# A nanobody against a PucR family transcriptional regulator

The binder covers a largely helical surface on a PucR family transcriptional regulator from Actinomycetes. One helix presents tyrosines, a serine and a glutamate, and a loop leads from it into another helix, with several aspartates along the way.

Target sequence (possibly a single domain): MSPSKDLLRTAEVFLDAGGVASIAAAHLHVHRTTLYYRLSRITETTGLDLQDGLDRLTLHLAIKAAKVCGYL

Starting nanobody, numbered sequentially rather than by an antibody scheme: QVQLVESGGGLVQPGGSLRLSCVASGFTLSSYTVNWFRQAPGKEREFVAGVYGRQGATYYADSVKGRFTVSRDDAKNTVYLQMNSLKPEDTGVYYCKRLGSRGFGDLWGQGTQVTVSS

The predicted pose of the binder on its target:
Amino acid sequence: MSPSKDLLRTAEVFLDAGGVASIAAAHLHVHRTTLYYRLSRITETTGLDLQDGLDRLTLHLAIKAAKVCGYL
Amino acid sequence: QVQLVESGGGLVQPGGSLRLSCVASGFTLSSYTVNWFRQAPGKEREFVAGVYGRQGATYYADSVKGRFTVSRDDAKNTVYLQMNSLKPEDTGVYYCKRLGSRGFGDLWGQGTQVTVSS
Repeated sequence: MSPSKDLLRTAEVFLDAGGVASIAAAHLHVHRTTLYYRLSRITETTGLDLQDGLDRLTLHLAIKAAKVCGYL
Repeated sequence: QVQLVESGGGLVQPGGSLRLSCVASGFTLSSYTVNWFRQAPGKEREFVAGVYGRQGATYYADSVKGRFTVSRDDAKNTVYLQMNSLKPEDTGVYYCKRLGSRGFGDLWGQGTQVTVSS
């Protein structure tokens, strides 16, 4: 899986899990340290802090909208 | 004014140790994710290690796992990178980066030189 697709899937899984790292890491079958690295990469790419509720909403909505529109 | 200032670099023999500091001013560092990067001459910056947000979980590039430790001292508004068992391939300029948040962009430090040579 390409790095961009890994990051997108990670973002969606994390956000679908309500921002609960342990649940997201388990679902993704990765160690928590891998999850946190990926979350930092998502922030670097998007400028959105996944600790912030409004930034979470922005990214979560963008991902879901992109799926509905057929871009993902 | 907001800034990050790295220090603690220097010349060290292979197998040696250095501790880098990244001191923040103008903002509270513990609220942000901070990543360390390094850049060797003629190469792109590469990720080294980081500390995630307020909770402070740490993560490392495979090339430094077990040798480097990142930590944060909230009282001193500082993130550290303890580098042990240094190798010549660790040579480069080390930068700390505060990742952006809503309304605030990425912030880079000026860098500190680490040279590992016999």

All structures and effects on binding described here come from computation, not experiment. Each variant changes one binder residue in the template, the best design so far, and is compared with that template.

## T58F

T58F in CDR2 ranks higher and becomes the template. Threonine and phenylalanine both only graze the target's T33, so direct contact does not explain the gain. It may be indirect: binder N35 and S101 gain hydrogen bonds to target E44 and D55, respectively.

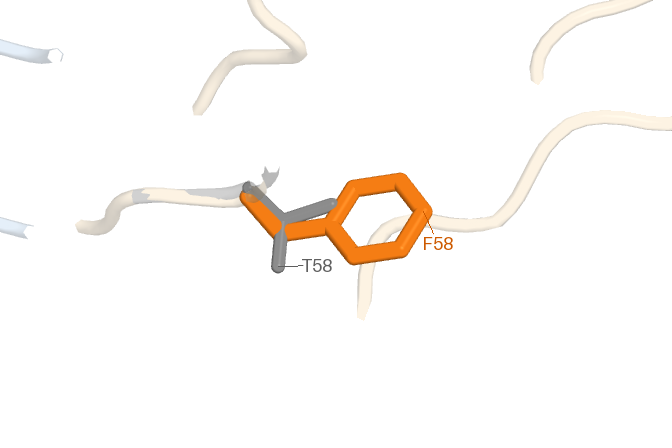
T58F, with the old side chain gray and the new one orange; target residues, blue in close-ups, are too distant to appear. Only one of the repeated predictions is pictured each time, with dashes for its possible hydrogen bonds; the discussion ignores those that don't recur across predictions.

## R54E

R54E is expected to be a much weaker binder. This CDR2 position keeps its backbone hydrogen bond to target Q51, but binder S31, N35 and S101 lose hydrogen bonds. A negative charge plausibly sits badly near the target's acidic D49 and D52.

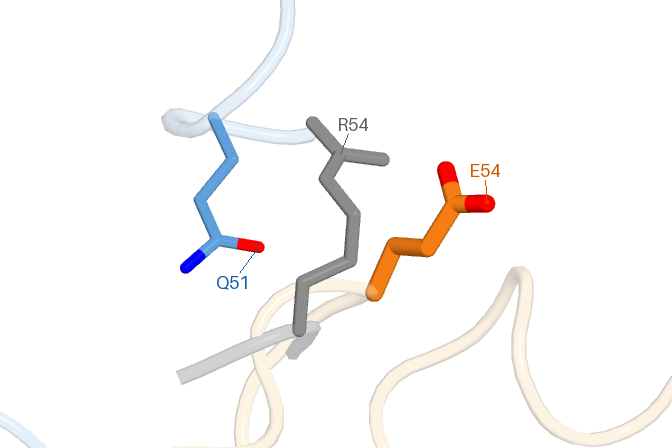
R54E beside target Q51.

## G103Y

With G103Y in CDR3, the design ranks higher, and the change is carried forward. Glycine has no steady contact, whereas tyrosine brushes target D52 and L54. Binder Y52 gains packing on target S40, and binder K97 on E44, although S101 loses its bond to D55. The larger, less flexible residue may help settle the loop.

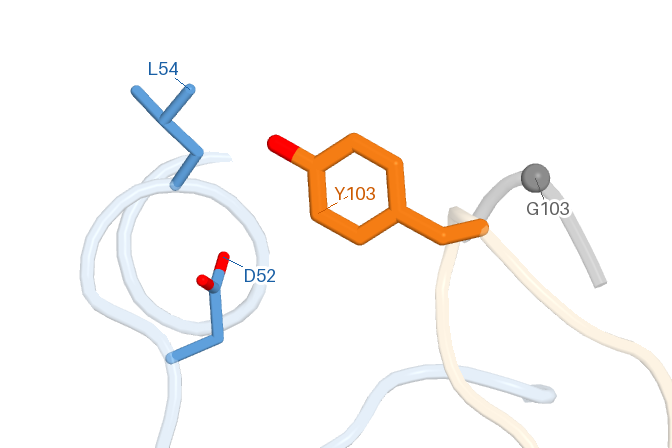
G103Y with target D52 and L54.

## S101G

S101G ranks lower. Either residue at this CDR3 position lies only lightly against target G47, D49 and D55. However, neighboring binder R102 loses its backbone hydrogen bond to D55, and the packing just gained by Y52 and K97 disappears. Serine may support the loop's shape.

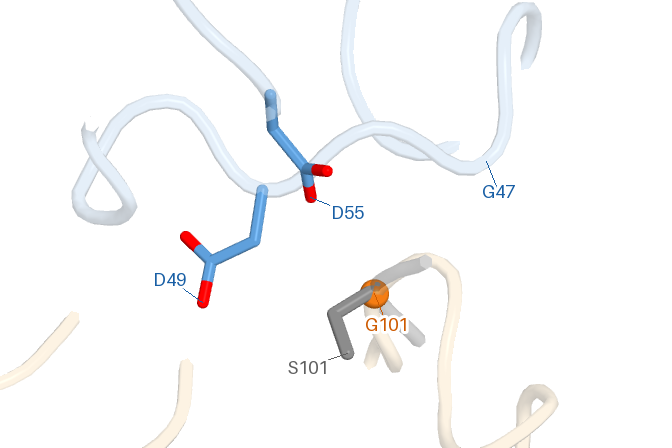
S101G with target G47, D49 and D55.

## R54K

R54K leaves the ranking about the same, and the template keeps arginine. Lysine gives up some packing on target Q51 but preserves the backbone hydrogen bond. Given the glutamate result, charge seems to matter more here than exact shape.

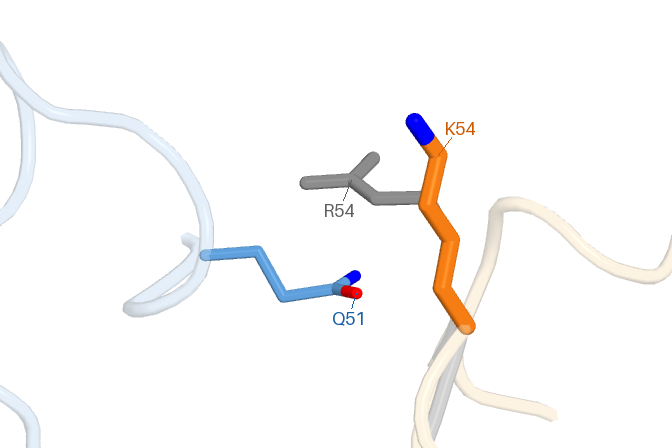
R54K beside target Q51.

## S31R

S31R in CDR1 ranks about level with the template and is not adopted. Both residues bond to target Q51 through the backbone, which probably explains why a much longer side chain makes little difference.

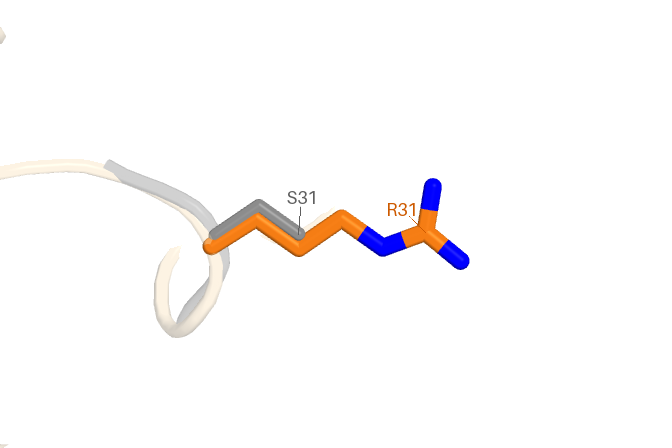
S31R, with no target residue near enough to draw.

## Y52F

Y52F ranks far lower. In CDR2, tyrosine rests against target Y36, L39 and S40, while phenylalanine keeps Y36 and L39 but loses S40. Only a hydroxyl is removed, so that group appears important for the fit, even though it shows no hydrogen bond to the target.

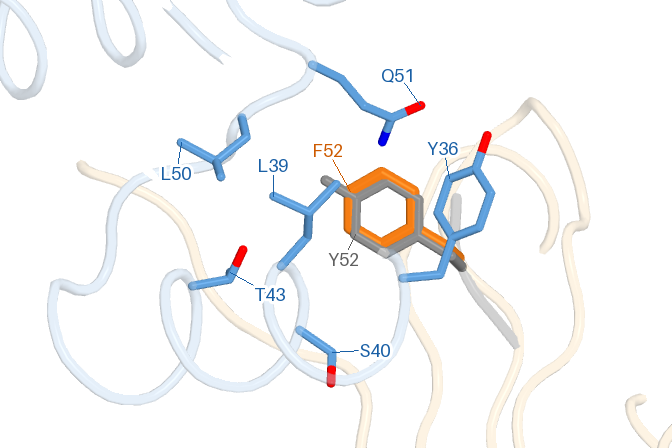
Y52F among target Y36, L39, S40, T43, L50 and Q51.

## R102K

A weaker binder is expected from R102K in CDR3. Lysine retains arginine's packing on target L54 and D55, along with the salt bridge and backbone hydrogen bond to D55. It even adds hydrogen bonds to target G47, L54 and T58. The contacts do not explain the drop, a reminder that more bonds need not mean a better design.

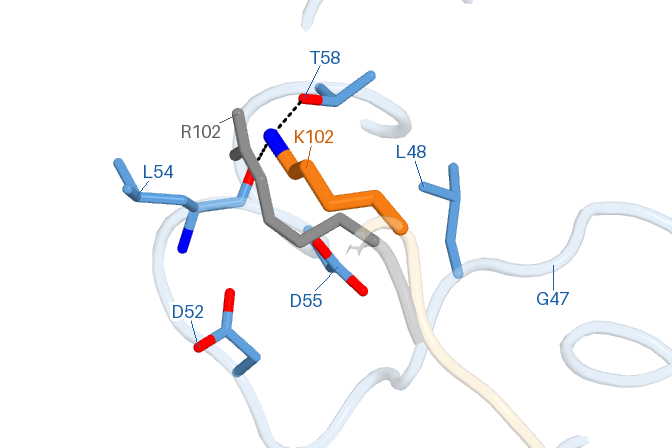
R102K with target G47, L48, D52, L54, D55 and T58.

## S101T

S101T ranks lower. Threonine still skims target G47 and D49 but no longer D55. Binder R102 gains a salt bridge to target D52 yet loses its backbone bond to D55, as it does with S101G. Both results suggest that serine helps position its neighbor.

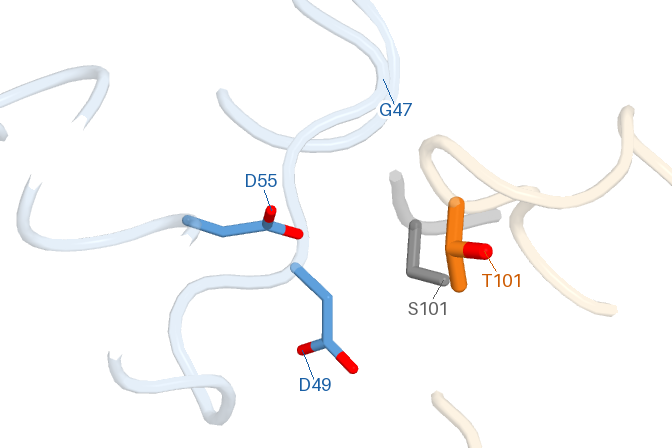
S101T with target G47, D49 and D55.

## Y52W

Y52W is expected to be a far weaker binder. Tryptophan keeps tyrosine's contacts with target Y36, L39 and S40 and extends to L50 and Q51, but binder S31 loses its hydrogen bond to Q51. The bulkier ring may crowd the site and, like phenylalanine, lacks the hydroxyl.

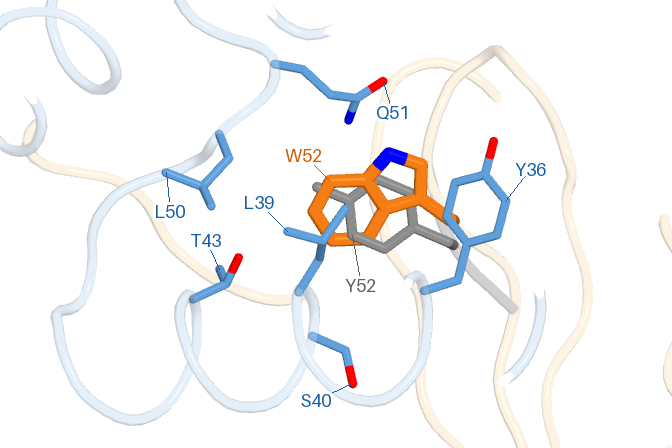
Y52W among target Y36, L39, S40, T43, L50 and Q51.

## G53Y

The ranking falls steeply with G53Y in CDR2. Glycine sits just within reach of target Q51, and the tyrosine variant yields no reliable bound arrangement, so its contacts cannot be read. The loop may lack room for a ring or need glycine's backbone freedom.

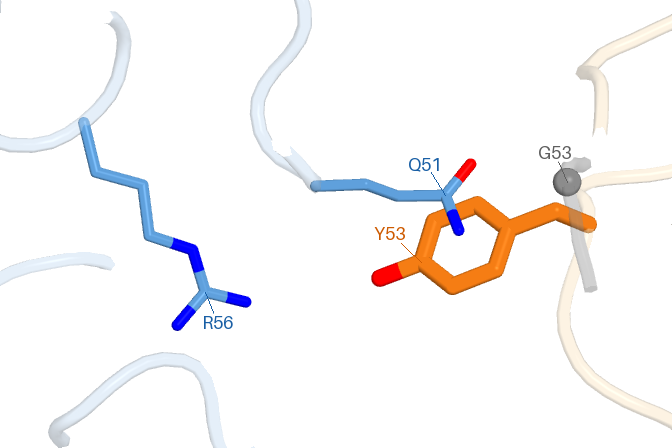
G53Y with target Q51 and R56.

## L99F

L99F in CDR3 ranks much lower. Both side chains lie against target S40, T43 and E44, but with phenylalanine, binder N35 loses its hydrogen bond to E44, and Y52 and K97 lose packing. The rigid ring probably disturbs neighbors that fit well around leucine.

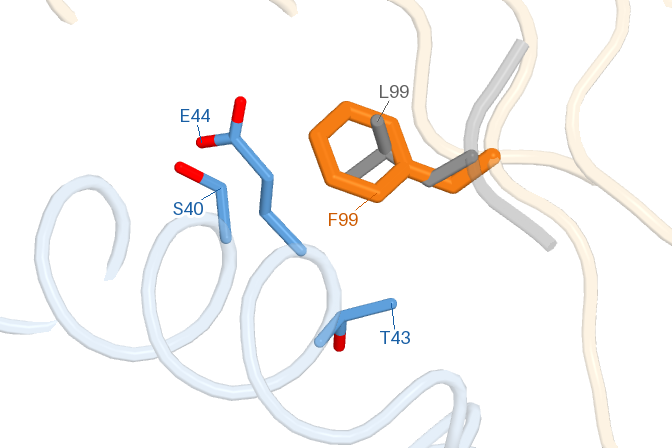
L99F against target S40, T43 and E44.

## Y59G

Y59G ranks far below the template. This CDR2 tyrosine covers target Y36, Y37 and S40, and with glycine the complex cannot be modelled with confidence. Removing the ring likely takes away a major aromatic support.

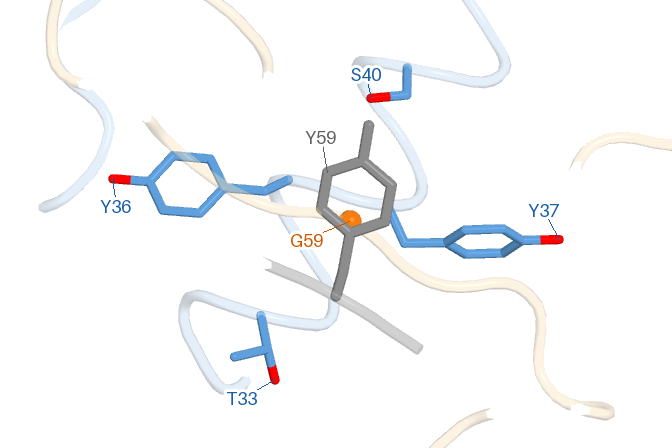
Y59G with target T33, Y36, Y37 and S40.

## Y59F

Y59F ranks lower, though the drop is smaller than with glycine. Phenylalanine keeps tyrosine's packing and adds target T33, while binder N35 loses its bond to E44. The ring seems to do much of the work, with a further contribution from the hydroxyl.

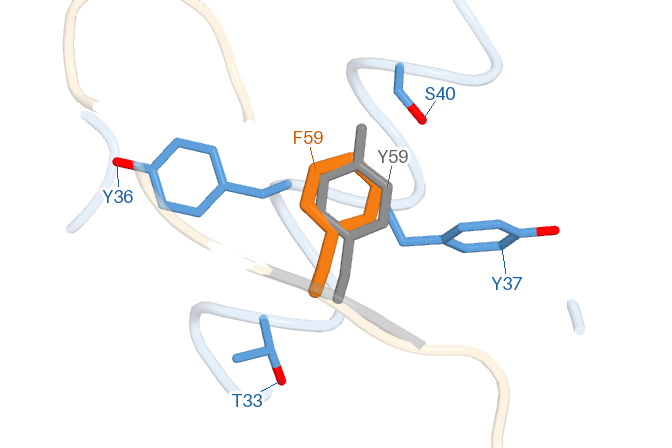
Y59F with target T33, Y36, Y37 and S40.

## K97G

K97G in CDR3 is expected to be a much weaker binder. Lysine lies along target E44 and forms a salt bridge with it, whereas glycine makes no lasting contact. Binder N35 also lets go of E44, so the glutamate loses both charged and polar partners, a likely reason for the fall.

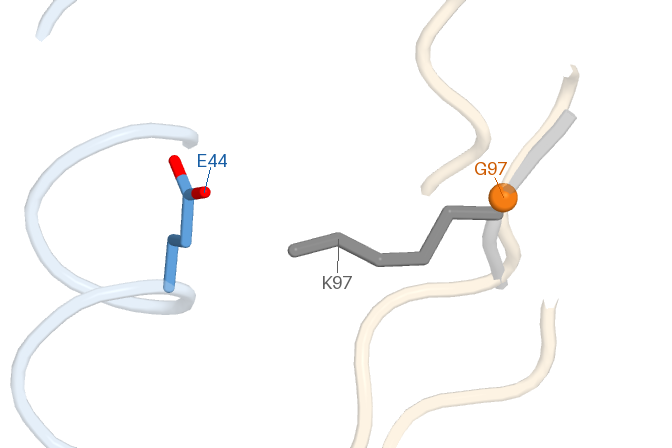
K97G beside target E44.

## Q55V

Q55V in CDR2 ranks higher and joins the template. Glutamine both packs against and hydrogen-bonds to target Y36, while valine only packs. A compact hydrophobic group may suit the aromatic ring better than a flexible polar one, whose hydrogen bond must compete with water.

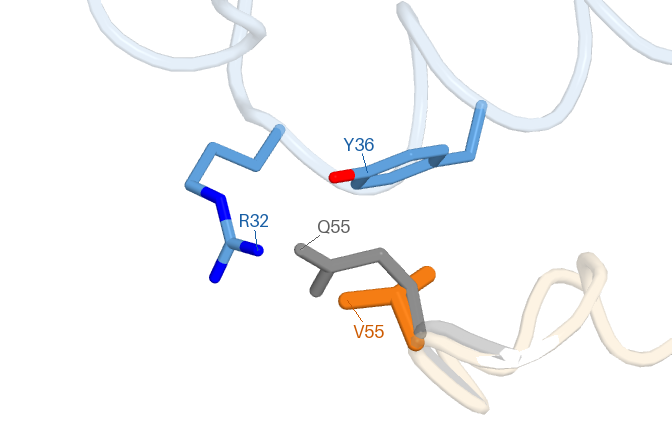
Q55V with target R32 and Y36.

## The resulting design

The best design carries Q55V/T58F/G103Y. It ranks far higher than the starting nanobody, and its interface is predicted with confidence.

Final sequence: QVQLVESGGGLVQPGGSLRLSCVASGFTLSSYTVNWFRQAPGKEREFVAGVYGRVGAFYYADSVKGRFTVSRDDAKNTVYLQMNSLKPEDTGVYYCKRLGSRYFGDLWGQGTQVTVSS

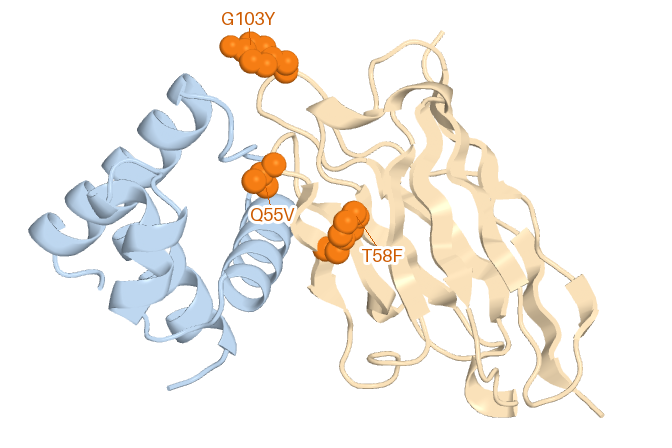
The final complex, with the target pale blue, the binder pale orange and the changed side chains as orange spheres.

## What this target wants from a binder

Against the target's Y36, Y37, L39 and S40, the predictions favor tyrosines at binder positions 52 and 59, with valine at 55 beside Y36. Around target E44, they favor lysine at binder 97 for a salt bridge, supported by N35, and leucine at 99 for packing. Target D55 pairs with binder R102, best accompanied by serine at 101.

Target Q51 is held through the backbone of binder positions 31 and 54, which tolerate S31R and R54K. At the margins, the predictions prefer the aromatic binder residues F58 and Y103, perhaps for indirect reasons.

On the binder, they argue against a negative charge at 54, larger rings at 52, 53 or 99, removing either key tyrosine's hydroxyl, and stripping the side chain from 59 or 97. Even conservative changes at 101 and 102 rank lower, so keeping the existing fit appears to matter more than adding contacts.